# Substitutions in a minibinder designed against ZapA

The target was the cell division protein ZapA from Clostridia, possibly represented here by a single domain. Its binding site combined an exposed strand edge with a largely hydrophobic helical surface. All structures and binding outcomes were computed rather than measured.

Target sequence: MPNEAKPLNRVKVNINGEDYYLRGTASVDYIKKVAQYVDREMFNLSKDYPNLSRTRIAVLAALNITDELFKLKQEYEEFLATFGDEAKD

Starting binder sequence: SLNISDDEILRLGKIAKKMLRAAGMEFTPAGGGEEEDEDDPSPEARERRLDNAAMNIAMYLALMLLNQ

Backbone model:
């Protein structure tokens, strides 16, 4: 019985028109940021693809976020190539 | 076209849910009384599991992006 665990935060958020309870030890700010990011991506995709199911919109949002992750990784690697020859080797 | 199978979505969704928990997060639909019953064979329950899996995948990836 781990009573020393951080208090669970419970936050209600709305994502793409549906409510979720988010629980955990992460800060409320961080939980909201994650939820808001997904909500914005799905909102934008729903405008572009009004006939797609919610599941497909969520999968497309995941693909868009994956693309952003790869772009950030590429930018980081280019930064390292410019300033960090040792890190590259 | 989108060629990710439903089974792949369910599998990736389970991984994403586990990773979210490890990062201190768990997402639960607020619809009340909704339990993810993996044994429920109905099409409606399967669609709900797919939707929840896709949401968990998107949430985990957003977490990773915002952790940069």

The 68-residue binder paired its strand with that of the target and laid its second helix against the target's helices, with further contacts from its first helix. Each mutant was compared with the baseline, the best design up to that point.

## 1. A30L

A30L probably left the binder holding the target about as tightly. In the loop after the binder's strand, Ala30 had formed a backbone hydrogen bond with target Asp19 and rested against Asp19 and Tyr21. Leucine only grazed this region, suggesting that these contacts contributed little. The baseline was unchanged.

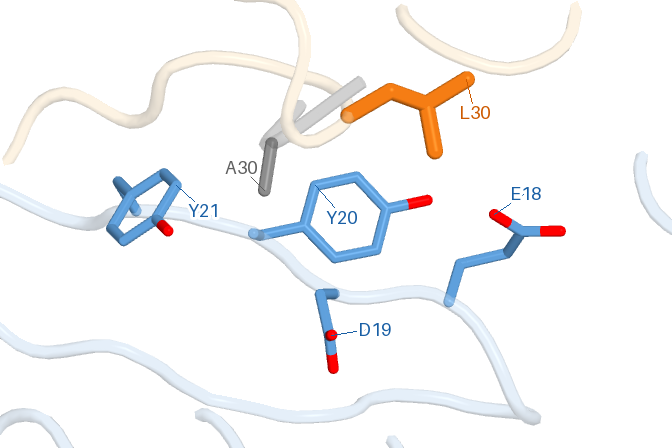
A30L is shown with the old side chain in gray, the new one in orange, and target Glu18, Asp19, Tyr20 and Tyr21 in blue. The close-ups each come from a single predicted structure, whose polar contacts are dashed; the text follows the consensus of the predictions, so the two can differ.

## 2. A58K

With A58K, the binder was expected to bind far less tightly. Ala58, in its second helix, had sat against target Val38, and the mutant could not be placed reliably on the target. A long, charged side chain presumably did not suit this hydrophobic spot, and it was discarded.

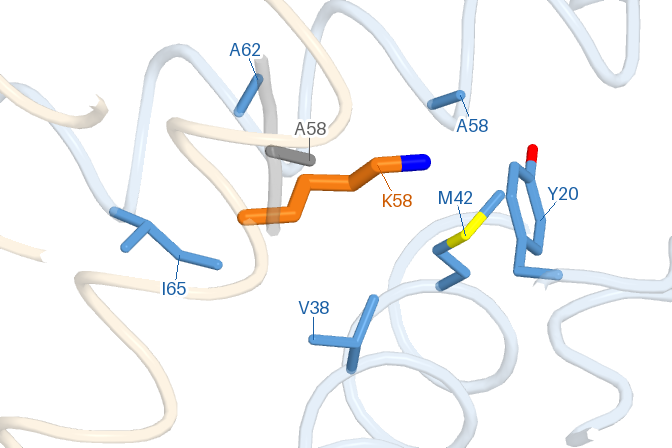
A58K is shown among target residues including Val38, Met42, Ala58 and Ala62.

## 3. A30L+L65P

A30L+L65P was likely a setback and was not kept. Binder Leu30 preserved the bond to target Asp19 this time. Binder Leu65 had contacted target Tyr37, Ile65, Glu68 and Leu69, whereas proline merely brushed Leu69, and binder Gly24 and Met25 also lost contacts. Because A30L alone had been neutral, the helix-breaking proline was the probable cause.

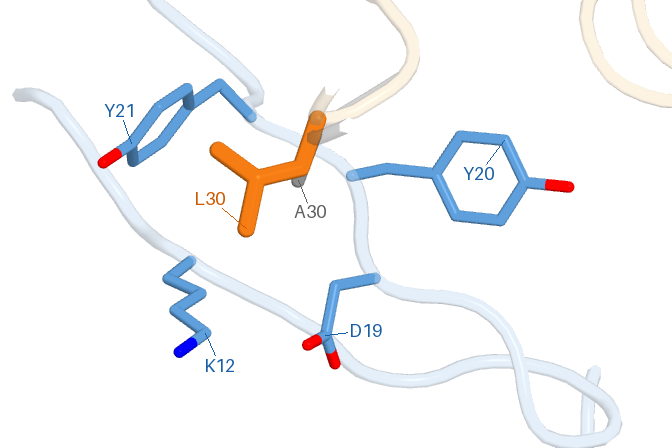
The A30L substitution is shown with target Lys12, Asp19, Tyr20 and Tyr21.

## 4. I9W

The binder with I9W was predicted to bind far less avidly than the baseline. Ile9, in its first helix, had leaned on target Val59, and the mutant yielded no dependable binding arrangement. The indole ring may have been too bulky for the space, and isoleucine was retained.

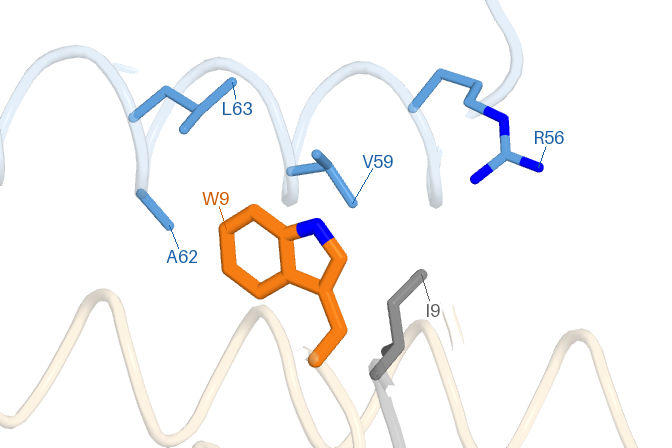
I9W is shown with target Arg56, Val59, Ala62 and Leu63.

## 5. D51M

For the D51M mutant, computed binding was on par with that of the baseline. In the binder's second helix, a salt bridge to target Arg54 gave way to packing against target Thr55 and Ala58. Nearby residues gained contacts while others farther along the helix lost some, so the changes may have cancelled out. Aspartate stayed.

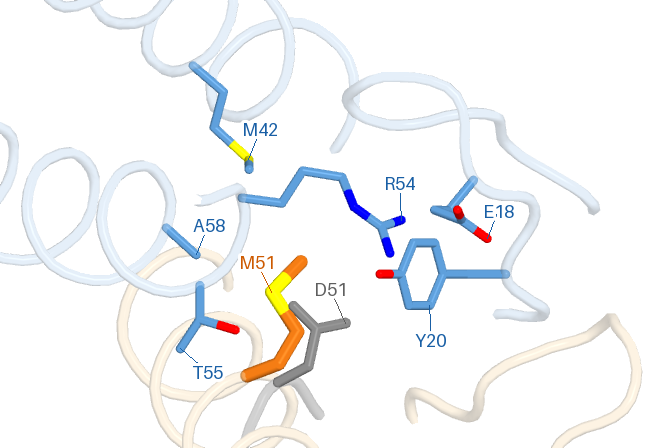
D51M is shown among target residues including Arg54, Thr55 and Ala58.

## 6. E26D

E26D probably left binding about as tight and was not adopted. Both residues, in the binder's strand, made a backbone hydrogen bond with target Arg23. Shortening the side chain preserved this pairing and the negative charge, which plausibly explained the tolerance.

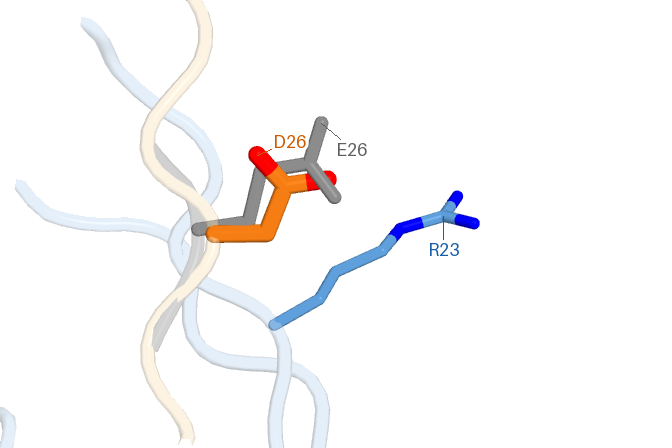
E26D is shown beside target Arg23.

## 7. L65Q

With L65Q, the binder was expected to bind less tightly. Glutamine kept the contact with target Tyr37 but lost those with Ile65, Glu68 and Leu69, and gains elsewhere did not compensate. Together with the proline mutant, this suggested that the patch needed a hydrophobic helical residue. Leucine remained.

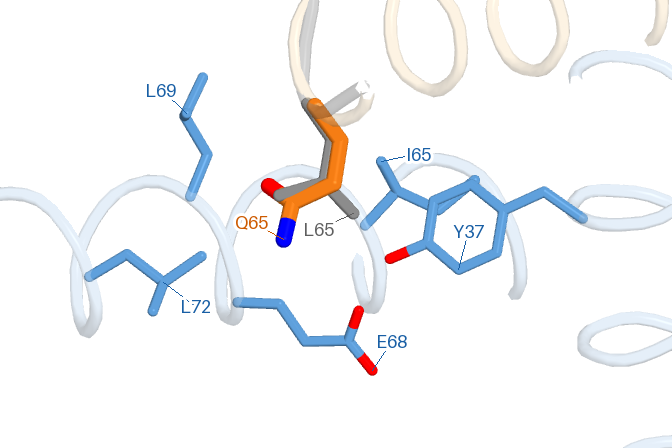
L65Q is shown with target Tyr37, Ile65, Glu68, Leu69 and Leu72.

## 8. M55H

M55H was likely a large setback and was dropped. Met55, in the binder's second helix, had nestled among target Ile15, Tyr20 and Met42, and no reliable complex emerged with histidine. A rigid, polar ring was presumably a poor replacement for a flexible, nonpolar chain in this pocket.

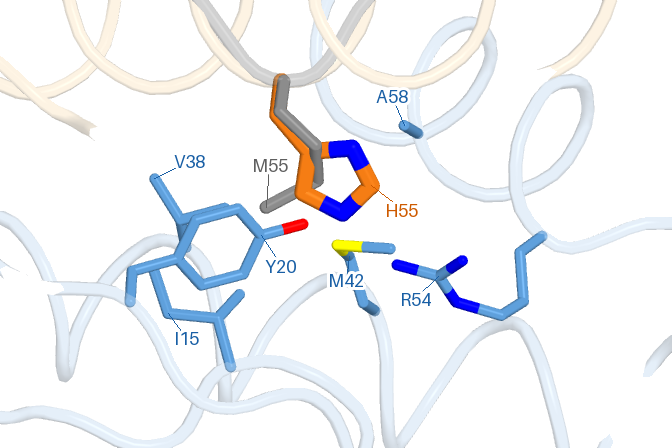
M55H is shown among target residues including Ile15, Tyr20 and Met42.

## 9. L2H

The binder with L2H was predicted to bind about as avidly as the baseline. Both residues, in the binder's N-terminal loop, made only glancing contact with target Leu63, so side-chain chemistry probably mattered little here. The substitution was not kept.

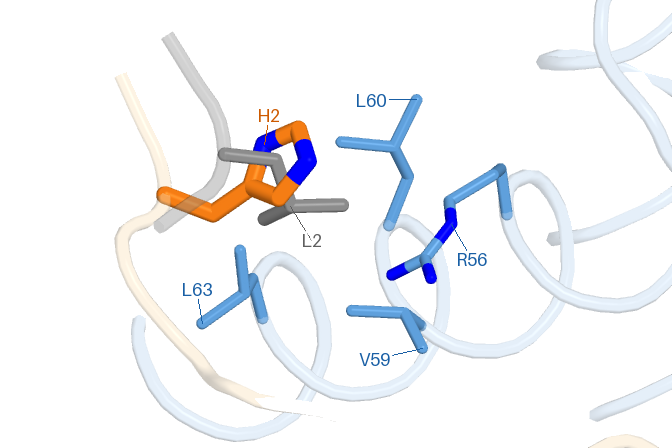
L2H is shown with target Arg56, Val59, Leu60 and Leu63.

## 10. L61A

For the L61A mutant, computed binding was stronger than that of the baseline. In the binder's second helix, alanine contacted target Ala62 and Ile65, as leucine had. Elsewhere, the backbone of binder Ile4 gained a hydrogen bond to target Arg56, while binder Asp51 hydrogen-bonded to target Thr55 and binder Ala54 settled against it. The smaller side chain may have let the helix seat better. L61A was carried forward.

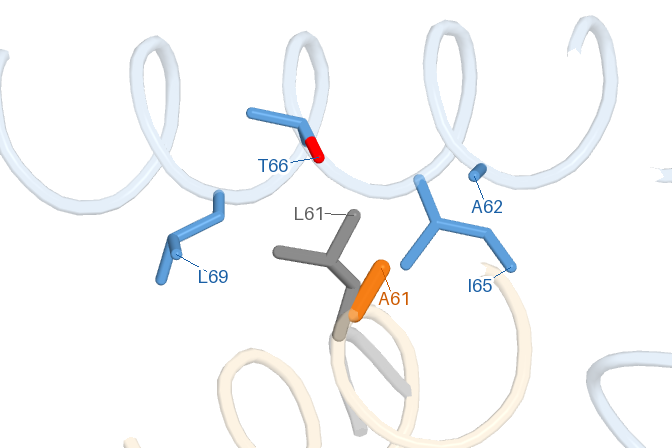
L61A is shown with target Ala62, Ile65, Thr66 and Leu69.

## 11. A23T

A23T probably left binding about as tight as in the L61A baseline. Ala23, in the binder's first helix, had scarcely reached target Ala26, and threonine made no persistent contact. The position appeared peripheral, and alanine was retained.

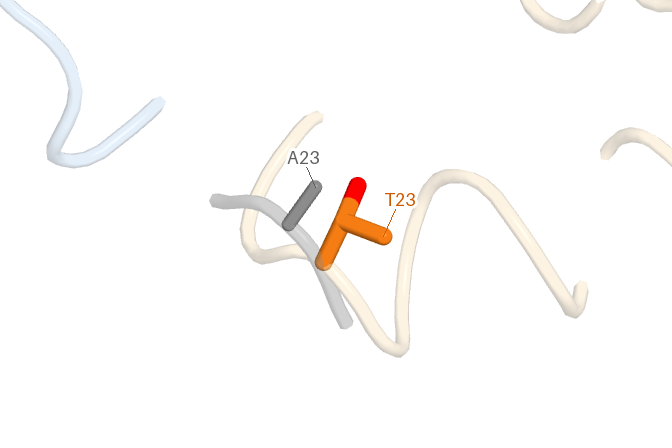
A23T is shown with no target residue near enough to be drawn.

## 12. E47Q+A58V

With E47Q+A58V, the binder was expected to bind more tightly. In its second helix, Gln47 hydrogen-bonded to target Thr55, which glutamate had only skimmed. Binder Val58 kept alanine's contacts with target Val38 and Ala62 and added target Ala58 and Ala61, plausibly filling a nonpolar space unsuited to lysine. Neither substitution was tested alone, so the gain could not be assigned to either. Both joined L61A in the baseline.

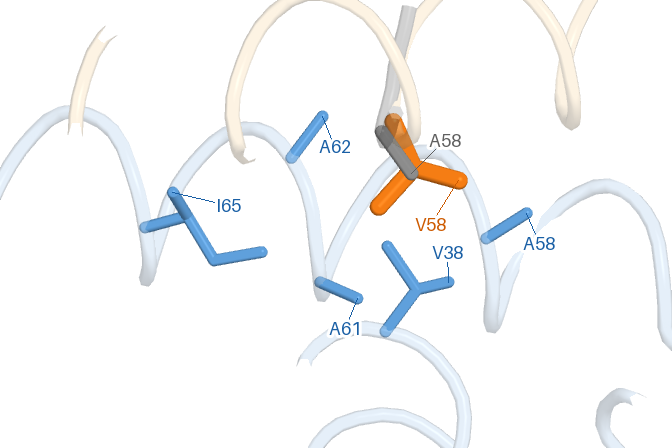
The A58V substitution is shown with target Val38, Ala58, Ala61, Ala62 and Ile65.

## 13. P29L

P29L was likely neutral and was not adopted. At the end of the binder's strand, proline and leucine each lay against target Tyr20, suggesting that either nonpolar side chain could supply this contact.

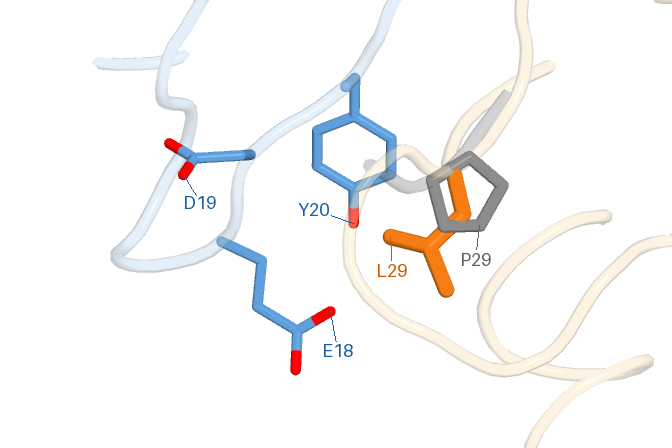
P29L is shown with target Glu18, Asp19 and Tyr20.

## 14. L63P

The binder with L63P was predicted to bind less avidly than the baseline. Binder Leu63 had engaged target Tyr30 through packing and a backbone hydrogen bond, whereas proline touched target Val34 instead. Losing the Tyr30 contacts, perhaps with distortion of the second helix, apparently outweighed a new contact between binder Met59 and target Ile15. Leucine stayed.

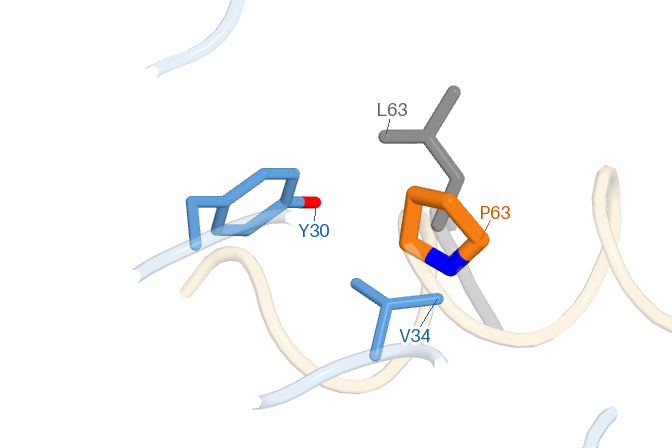
L63P is shown with target Tyr30 and Val34.

## 15. F27L

For the F27L mutant, computed binding was stronger than that of the baseline. Phe27, in the binder's strand, had contacted target Ile15, Tyr20 and Leu22, and leucine kept only Tyr20 and Leu22. The contacts did not explain the gain, although a smaller hydrophobic residue may have fitted more easily. F27L was carried forward.

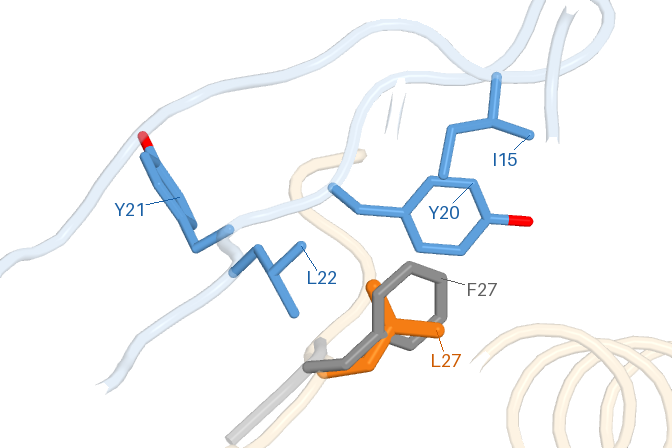
F27L is shown with target Ile15, Tyr20, Tyr21 and Leu22.

## 16. S1K+M64F

S1K+M64F probably left the binder holding the target less tightly. Neither serine nor lysine at the binder's N terminus made lasting target contact. In its second helix, Phe64 pressed against target Leu69, which methionine had only brushed. These contacts did not account for the decline, and the substitutions were not tested separately. Neither was kept.

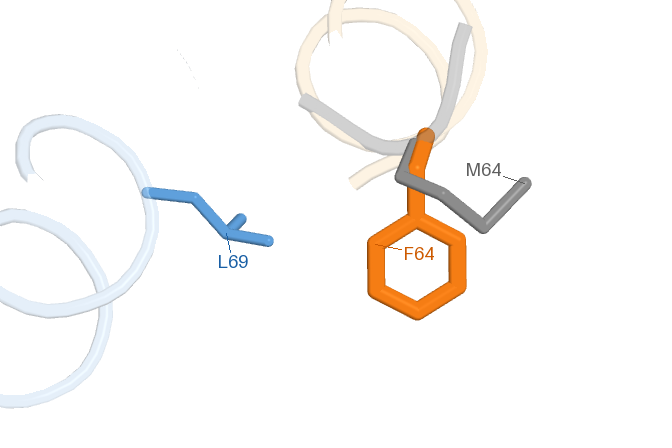
The M64F substitution is shown beside target Leu69.

## Final design and interface preferences

The best design carried F27L+E47Q+A58V+L61A. It was predicted to bind far better than the starting binder, and its interface was modelled with confidence.

Final binder sequence: SLNISDDEILRLGKIAKKMLRAAGMELTPAGGGEEEDEDDPSPEARQRRLDNAAMNIVMYAALMLLNQ

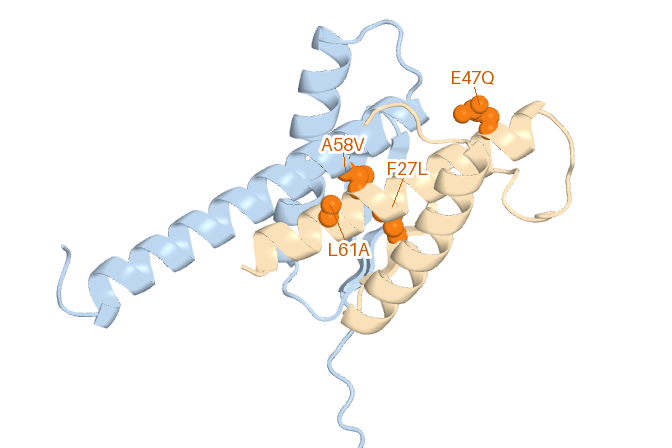
The final complex is shown with the target in pale blue, the binder in pale orange, and the side chains that differ from the start as orange spheres.

The predictions favored a second helix with a closely fitted hydrophobic face. Binder Met55 occupied the pocket formed by target Ile15, Tyr20 and Met42, binder Leu63 met target Tyr30, and binder Leu65 spanned target Tyr37, Ile65 and Leu69. Compact residues suited the surface around target Ala62: alanine at binder position 61 and valine at 58, the latter tested only alongside Gln47, which hydrogen-bonded to target Thr55.

Outside this helix, the favored binder paired its strand backbone with target Asp19 through Thr25, carried leucine rather than phenylalanine at position 27, and kept Ile9 against target Val59. Binder positions 2, 23, 26, 29, 30 and 51 tolerated the replacements tried. The predictions argued against a long, charged residue at 58, a bulky ring at 9, polar residues at 55 or 65, proline at 63 or 65, and the S1K+M64F combination.